# Designing a nanobody against a bacterial DUF3846 domain-containing protein

Target: MENENMIRVLKIEPGKMPYVKEIQNDLEGIQAEVEGLFECVYLENNCIAVVNEEGKINGMELNRRIGNDIIAGPFFICGDSEDGEFVSLTDKQAGMFTKDFNEIPVFTGKEPEAQPRMSFIGFKL

Starting nanobody, numbered sequentially: QVQLVESGGGLVQAGGSLRLSCAASGITRPLFYMAWYRQDPGKQRALVARIWNRIFIQYDDSVKGRFTISRDNAKNTVHLQMNSLKPEDTAVYYCNALLRGSNDEYWGQGTQVTVSS

The two are predicted to dock like this:
Amino acid sequence: MENENMIRVLKIEPGKMPYVKEIQNDLEGIQAEVEGLFECVYLENNCIAVVNEEGKINGMELNRRIGNDIIAGPFFICGDSEDGEFVSLTDKQAGMFTKDFNEIPVFTGKEPEAQPRMSFIGFKL
Amino acid sequence: QVQLVESGGGLVQAGGSLRLSCAASGITRPLFYMAWYRQDPGKQRALVARIWNRIFIQYDDSVKGRFTISRDNAKNTVHLQMNSLKPEDTAVYYCNALLRGSNDEYWGQGTQVTVSS
Repeated sequence: MENENMIRVLKIEPGKMPYVKEIQNDLEGIQAEVEGLFECVYLENNCIAVVNEEGKINGMELNRRIGNDIIAGPFFICGDSEDGEFVSLTDKQAGMFTKDFNEIPVFTGKEPEAQPRMSFIGFKL
Repeated sequence: QVQLVESGGGLVQAGGSLRLSCAASGITRPLFYMAWYRQDPGKQRALVARIWNRIFIQYDDSVKGRFTISRDNAKNTVHLQMNSLKPEDTAVYYCNALLRGSNDEYWGQGTQVTVSS
């Protein structure tokens, strides 16, 4: 398999419904999709969300909730191989996550998970 | 429990080199990625370099061409070769790791790098 192989991912942009697309499975292609340096959030069913490392710090639009966090900026979901490579989603995985992310949320911007800051957490009432 | 221990920091003249190392112990699962972050006084930690495997390596623009991250999966160790150091590279450098199948992140205690002019 060549390094230029395309992988099929579920793209999720702020304010838009999820959609399947093919992307270049290399550093340049992946960084272009999330618009910067990326990090990963492990999901269920051997899938990974690939998200912008500094989306909240850089003021990107709030997109979707994943677990206990709110993701800012565009991201995508792909498969995780045992070798640590990003791989294409199966149709079943794409369908499942499309359902999970189909609702477009409304954020106030005041949610604790929307904040990029490290606050002084040391008081109780 | 999982611990990350950094080493290799210190004082060096501008134009010099340092090699940082981070060893992970207490690992219950394979590492998903390892990374180096830096922290300037009063600021949040910022990514310097991250490595998942040899194909996927990310660098902050300020260190491209000067720093090289590498990983020894057999030893659960990551290295940061820092060449052509500048006074602006002065910071505390932290090792970071994520285990596969989990979103638990681990951090080292940090190692000081000081680059004198």

All structures and binding effects below are computed, and none has been tested by experiment.

## Phe56 to Ser

The binder's Phe56, in CDR2, rests against target Asp26, Ile30 and Phe86. With serine here, the mutant is predicted to bind more weakly than its parent, the best design so far, and is set aside. It cannot be placed reliably on the target. A small polar side chain probably leaves this largely hydrophobic patch uncovered.

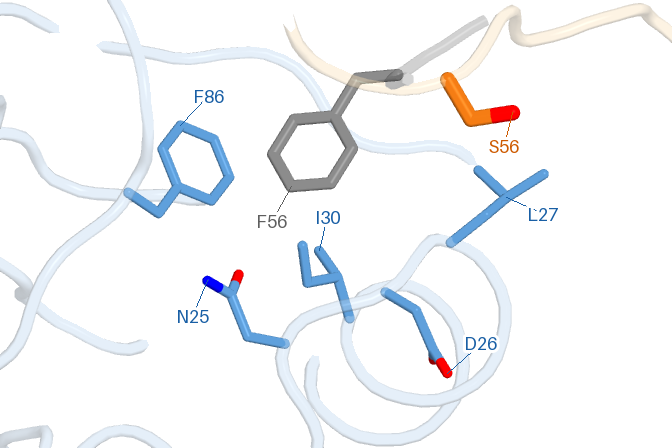
Phe56 to Ser near target Asp26, Ile30 and Phe86, with the old side chain gray, the new one orange and target residues blue. Here and below, any dashes link polar atoms that lie close in one sampled model; the text goes by what most predictions agree on, which may be fewer bonds.

## Asn103 to Trp

Asn103, in the binder's CDR3, lies against target Val41 and Tyr42 and hydrogen-bonds to the Tyr42 backbone. For predicted binding, the swap is highly detrimental, and it is discarded. No dependable pose emerges. Tryptophan is probably too bulky to reproduce the amide's close fit against the target strand.

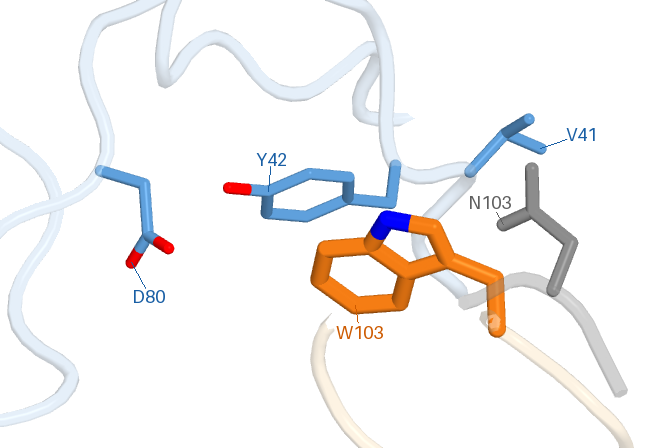
Asn103 to Trp, overlaid on the parent's pose, with target Val41, Tyr42 and Asp80.

## Asn53 to Gly and Arg100 to Ile

The binder's Asn53 (CDR2) grazes target Asp83, Gly84 and Glu85. Its Arg100 (CDR3) forms a salt bridge with target Asp80, bonds to the Ser81 backbone and touches Glu82. The mutant is predicted to underperform the parent, which stays. Its pose is uncertain. Losing a positive charge beside this acidic loop could matter, but so could the flexibility that glycine adds.

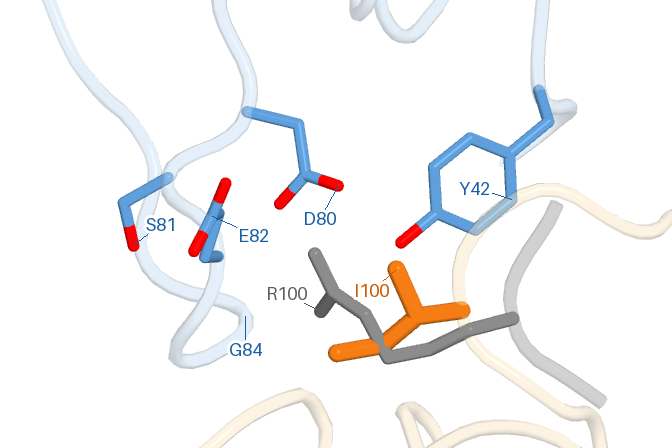
Arg100 to Ile beside target Asp80, Ser81 and Glu82.

## Ile57 to Arg

Ile57, in the binder's CDR2, only brushes target Leu27. Predicted binding improves after the swap, and this mutant becomes the parent.

Arginine makes equally little contact, but its neighbors gain: binder Trp52 meets target Glu39, Asn53 bonds to the target's Asp83 backbone, and Arg54 leans on target Glu85. The benefit may be indirect, through a resettled loop or added positive charge near an acidic target.

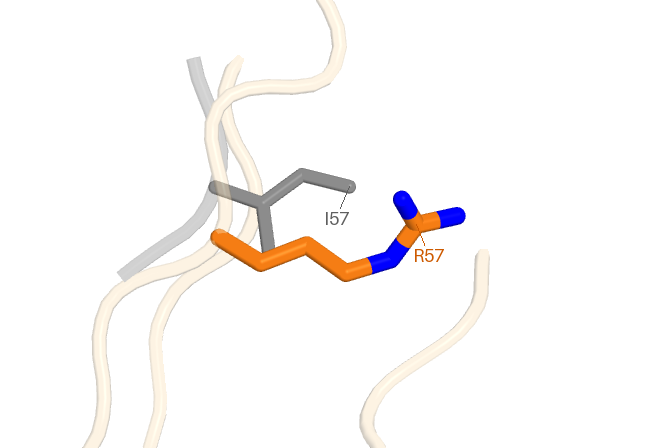
Ile57 to Arg, with no target residue close enough to be drawn.

## Tyr33 to Met, Arg50 to Tyr and Gly101 to Leu

The binder's Tyr33 (CDR1) and Gly101 (CDR3) lightly touch target Cys40 and Tyr42, respectively. Its Arg50 (CDR2) bonds to the target's Phe38 backbone and pairs with target Glu53. Given these swaps, expected binding drops sharply, so none is kept. The mutant finds no convincing placement. Crowding by tyrosine or leucine is plausible, though the three effects cannot be separated.

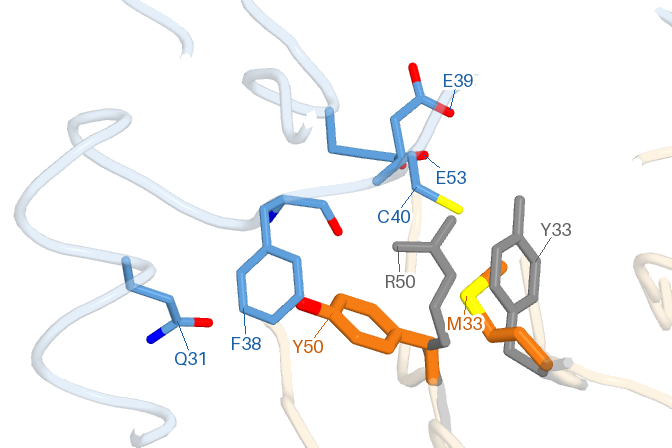
Arg50 to Tyr and Tyr33 to Met, overlaid on the parent's pose, near target Phe38, Cys40 and Glu53.

## Phe32 to Arg, Arg50 to Asn and Arg54 to Asn

The binder's Phe32 (CDR1) sits against target Cys40 and Ile48, while Arg50 holds the target's Phe38 backbone and Glu53. Binder Arg54 (CDR2) bonds to target Asn25 and touches Gly84 and Glu85. This mutant is predicted to bind much more strongly than the parent and replaces it.

Arg32 forms a salt bridge with target Asp80, bonds to the Ser81 and Glu82 backbones and lies against Gly84. Asn50 keeps the backbone bond without the salt bridge, and Asn54 makes no lasting contact. Binder Ile55, Phe56 and Gln58 gain contacts with target Glu85, Phe38 and Leu27, respectively. The gain may reflect better seating overall, and no single swap can be credited.

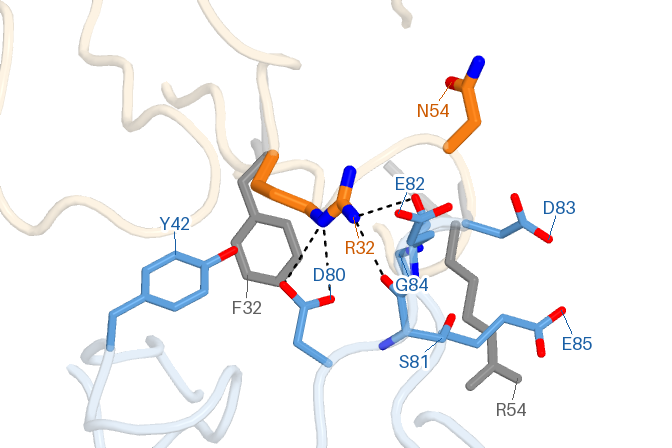
Phe32 to Arg and Arg54 to Asn along the target segment from Asp80 to Glu85.

## Arg32 to Glu

The binder's Arg32 engages target Asp80 and the loop that follows. For predicted binding, reversing its charge is detrimental, and arginine stays. Glu32 touches target Tyr42 but brings a negative charge close to Asp80, so repulsion is the likely cost.

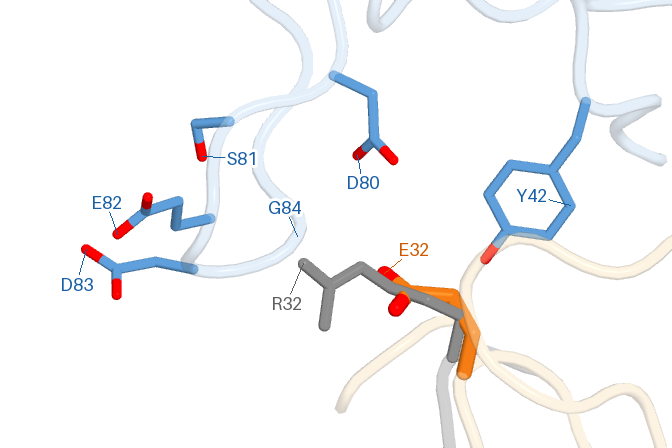
Arg32 to Glu near target Tyr42 and Asp80.

## Ile55 to Pro and Ser102 to Phe

The binder's Ile55 (CDR2) contacts target Glu85, and Ser102 (CDR3) skims target Tyr42. The mutant is predicted to perform like the parent, which is retained. Proline gives up the Glu85 contact, and phenylalanine hardly engages Tyr42. Neither side chain appears to carry much of the interface.

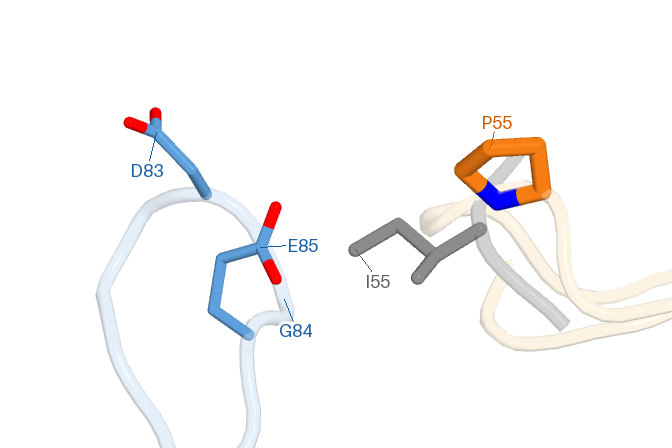
Ile55 to Pro near target Asp83, Gly84 and Glu85.

## Arg32 to Asn and Trp52 to Phe

Binder Arg32 pairs with target Asp80. Trp52, in CDR2, covers target Cys40, Tyr42, Ile48 and Phe86 and bonds to the Gly84 backbone. Predicted binding is reduced after these swaps, and both are dropped.

Asn32 bonds to target Tyr42 instead, while Phe52 retains only Cys40 and Phe86. Gains elsewhere, including a salt bridge from binder Glu105 to target Arg117, apparently do not compensate. The smaller ring may fill the site less well, although its effect is not isolated.

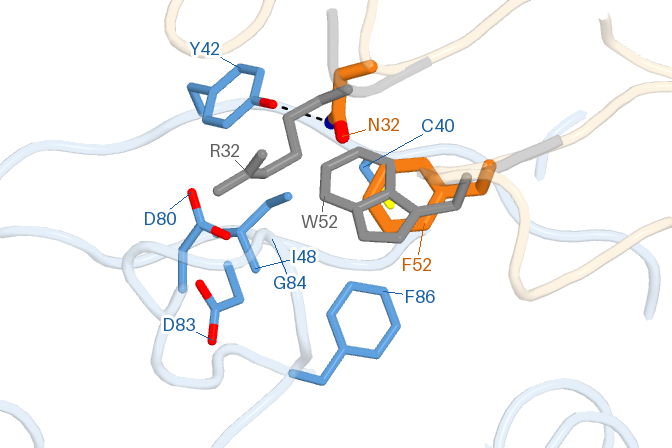
Trp52 to Phe and Arg32 to Asn near target Cys40, Tyr42, Asp80 and Phe86.

## Tyr33 to Lys, Gln58 to Ile and Tyr59 to Phe

Binder Tyr33 and Tyr59 just reach target Glu53 and Leu37, respectively. Gln58, in CDR2, lies against target Leu27, Leu37 and Phe38 and bonds to Gln31 and the Phe38 backbone. Given these swaps, expected binding falls steeply, and the parent stands.

Ile58 still touches Leu27 and Phe38 but cannot make the side-chain hydrogen bonds, and Lys33 and Phe59 have no stable contacts. The binder shifts, and its Trp52 loses target Phe86. Loss of the glutamine is a plausible but unproven cause.

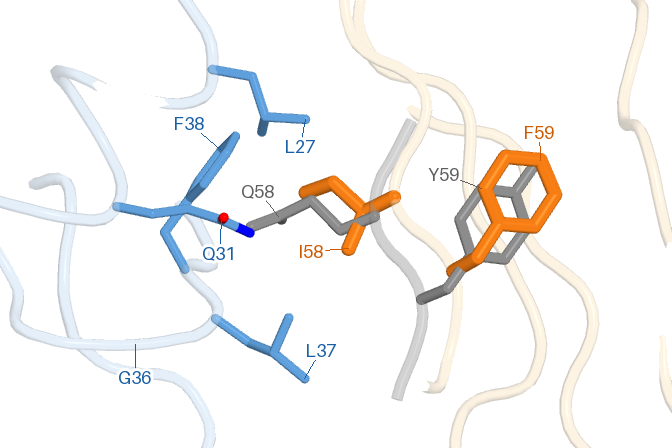
Gln58 to Ile and Tyr59 to Phe near target Leu27, Gln31, Leu37 and Phe38.

## Arg32 to Ile

The binder's Arg32 supplies the Asp80 salt bridge and backbone bonds to target Ser81 and Glu82. This mutant is predicted to bind about as strongly as the parent, which is kept.

Ile32 settles against target Tyr42, binder Leu98 loses that contact, and binder Asn53 gains a bond to the target's Gly84 backbone. The salt bridge thus seems replaceable by hydrophobic contact, whereas glutamate here probably adds repulsion.

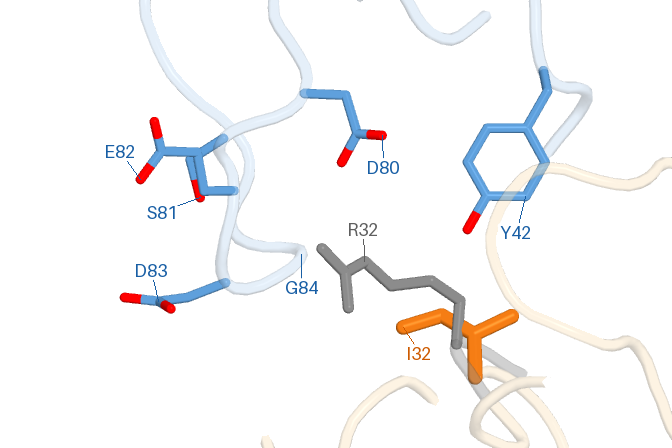
Arg32 to Ile near target Tyr42 and Asp80.

## Ile55 to Gly and Ser102 to Thr

Binder Ile55 leans on target Glu85, and Ser102 grazes target Tyr42. The mutant is predicted to outperform the parent, and both swaps are carried forward.

Gly55 has no persistent contact, and Thr102 remains marginal. Binder Asn53 gains a bond to the target's Gly84 backbone, Arg100 trades packing against target Glu82 for Asp83, and Phe56 leaves target Phe86. Glycine may let CDR2 bend more comfortably, but the contacts do not clearly explain the gain.

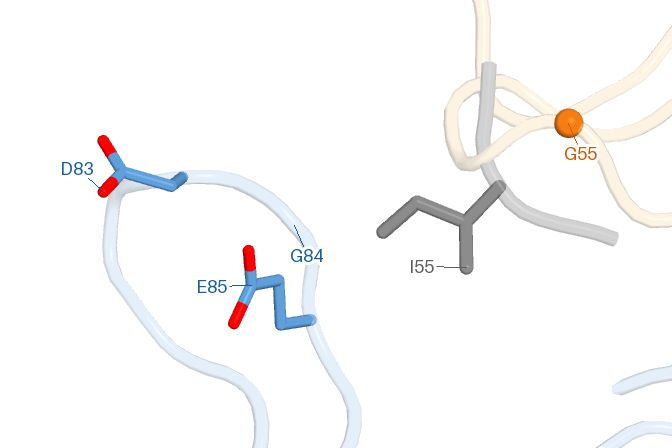
Ile55 to Gly near target Asp83, Gly84 and Glu85.

## Trp52 to Lys

The binder's Trp52 now spans target Phe38, Glu39, Cys40 and Phe86. Predicted binding is greatly reduced after the swap, so tryptophan stays. The mutant has no trustworthy pose. A slender, charged chain is probably a poor substitute for a broad ring on this mostly nonpolar surface.

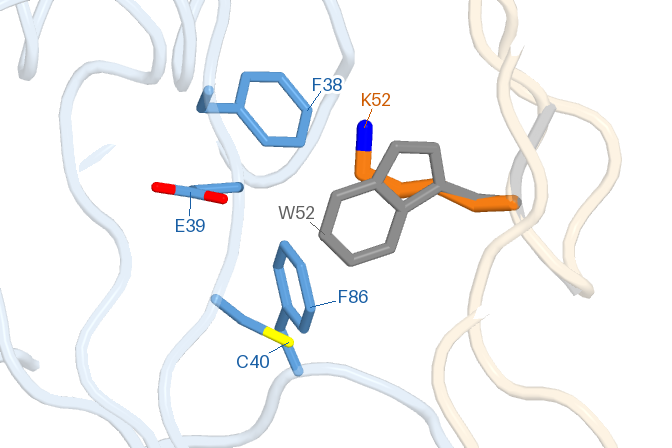
Trp52 to Lys, overlaid on the parent's pose, with target Phe38, Glu39, Cys40 and Phe86.

## Phe56 to Leu

Binder Phe56 now contacts target Asp26, Leu27, Ile30 and Phe38. Given leucine, expected binding stays level, and the parent is unchanged.

Leu56 keeps Leu27 and Phe38. Binder Arg32 and Asn53 lose their bonds to target Gly84, while Arg100 regains its salt bridge with target Asp80. Together with the serine mutant, this suggests that position 56 needs hydrophobic bulk more than an aromatic ring.

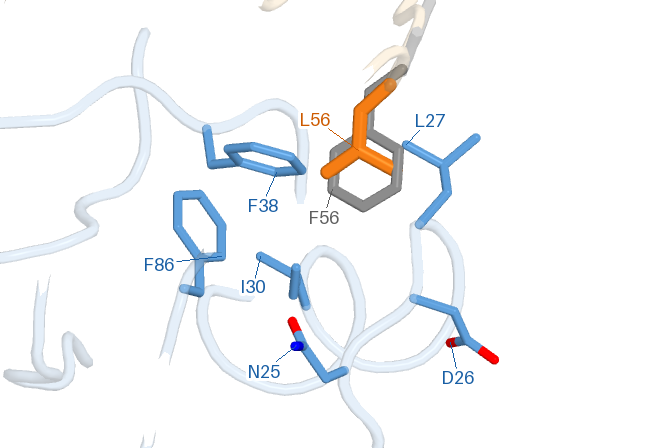
Phe56 to Leu near target Leu27, Ile30 and Phe38.

## Trp52 to Met, Gly101 to Arg and Asn103 to Asp

Binder Trp52 covers the target's Phe38 to Cys40 stretch and Phe86. Gly101 and Asn103 both hydrogen-bond to target Tyr42, and Asn103 also touches Val41. This mutant is predicted to bind far more weakly than the parent and is not pursued.

Met52 keeps only Phe38 and Phe86, and Asp103 loses steady contact. Arg101 forms a salt bridge with target Asp80 and bonds to Asn46 and the Asp80 and Ser81 backbones. These additions apparently cannot offset the weakened hold on the strand around Cys40 and Tyr42.

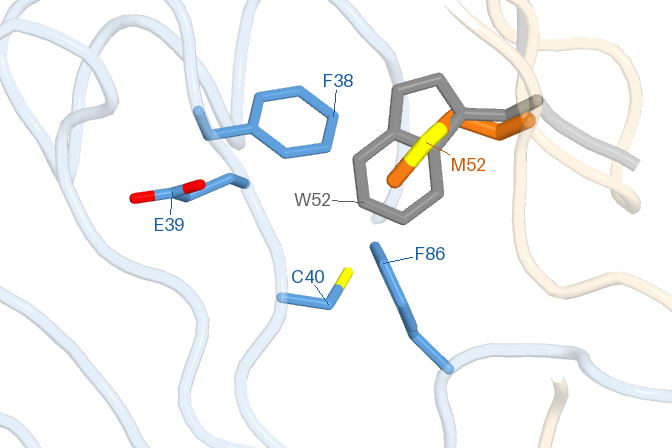
Trp52 to Met with target Phe38, Glu39, Cys40 and Phe86.

## Arg32 to Phe and Gln58 to Glu

Binder Arg32 pairs with target Asp80 and contacts Gly84 and Phe86, while Gln58 bonds to target Gln31 and the Phe38 backbone. For predicted binding, the pair of swaps is strongly detrimental, and neither is kept.

No reliable pose is found. Glutamate cannot donate a hydrogen bond as glutamine does, and it places a charge among the target's Leu27, Leu37 and Phe38. Restoring the original Phe32 may also contribute.

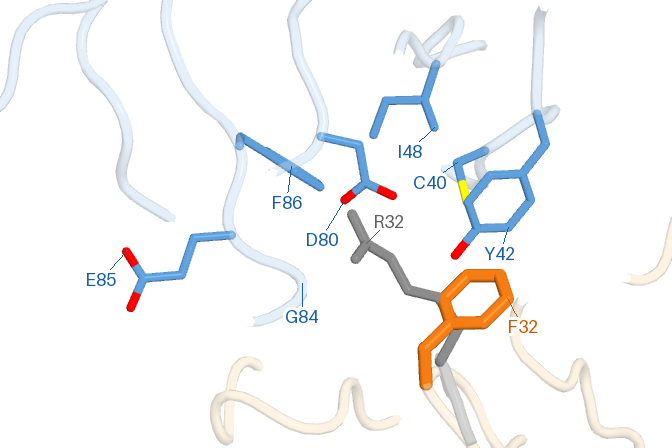
Arg32 to Phe, overlaid on the parent's pose, near target Asp80, Gly84 and Phe86.

## Arg57 to Lys and Arg100 to Phe

Binder Arg57 brushes target Leu27, and Arg100 bonds to the target's Glu82 backbone and touches Asp83. The mutant is predicted to match the parent, which remains in place.

Lys57 preserves the charge and the glancing contact. Phe100 only skims target Asp80 and Ser81, and binder Arg32 and Asn53 lose their bonds to target Gly84. Arg100 seems dispensable here, perhaps because Arg32 now serves the acidic loop.

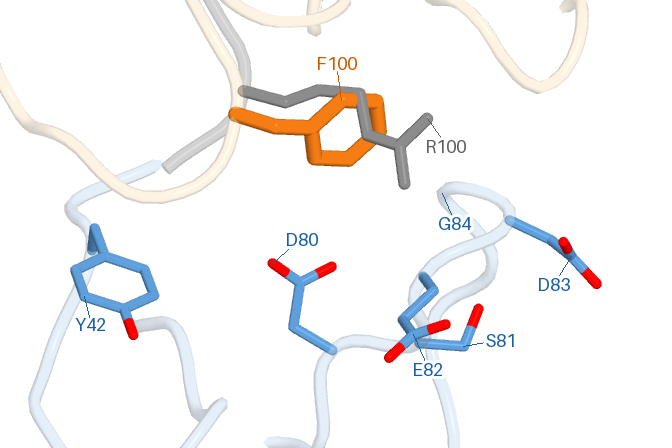
Arg100 to Phe beside target Asp80, Ser81, Glu82 and Asp83.

## Tyr33 to Phe

The binder's Tyr33 lightly touches target Glu39 and Cys40. Predicted binding is essentially unchanged after the swap, which is not adopted. Phe33 makes no consistent contact, and binder Asn53 and Arg100 rearrange their contacts with the acidic loop. The tyrosine hydroxyl appears to contribute little.

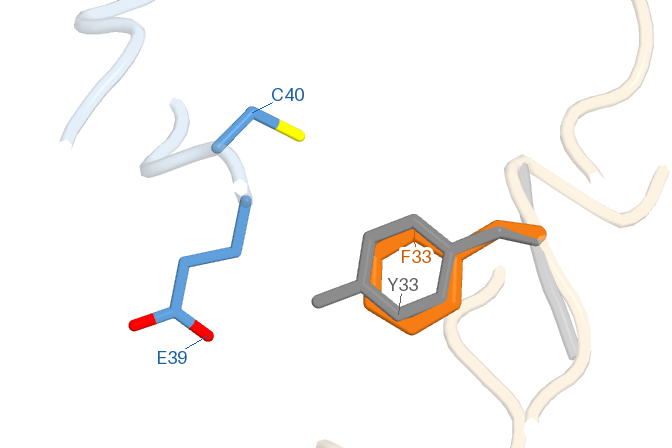
Tyr33 to Phe near target Glu39 and Cys40.

## What the target wants from a binder

The best design combines Phe32 to Arg, Arg50 to Asn, Arg54 to Asn, Ile55 to Gly, Ile57 to Arg and Ser102 to Thr. It is predicted to bind far better than the starting nanobody, with a confidently modeled interface.

Final sequence: QVQLVESGGGLVQAGGSLRLSCAASGITRPLRYMAWYRQDPGKQRALVANIWNNGFRQYDDSVKGRFTISRDNAKNTVHLQMNSLKPEDTAVYYCNALLRGTNDEYWGQGTQVTVSS

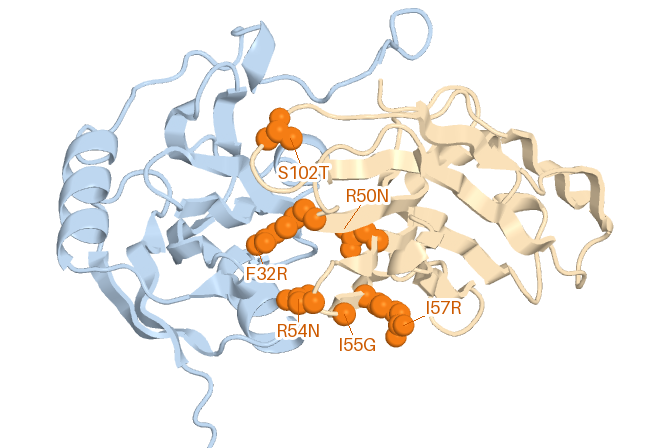
The final complex, with the target pale blue, the binder pale orange and side chains that differ from the start as orange spheres.

The predictions favor hydrophobic cover for the target surface around Phe38, Cys40, Phe86 and Leu27. Tryptophan suits binder position 52, and phenylalanine or leucine suits 56. Lysine at 52 and serine at 56 should be avoided.

They also favor neutral amides that bond to the target backbone: binder Gln58 at Phe38 and Asn103 at Tyr42. Every mutant replacing either fares far worse in the models, although only tryptophan at 103 is tested alone. The binder's framework adds contacts that no swap probes, including Tyr37 and Leu47 against target Glu53.

Beside the target's acidic Asp80 loop, binder position 32 takes arginine or isoleucine, but glutamate is disfavored. At the margins, the predictions favor a positive residue at 57 and the pairing of Gly55 with Thr102, while Phe33 and Phe100 are tolerated. Extra salt bridges appear to be a poor trade for the central ring and the backbone hydrogen bonds.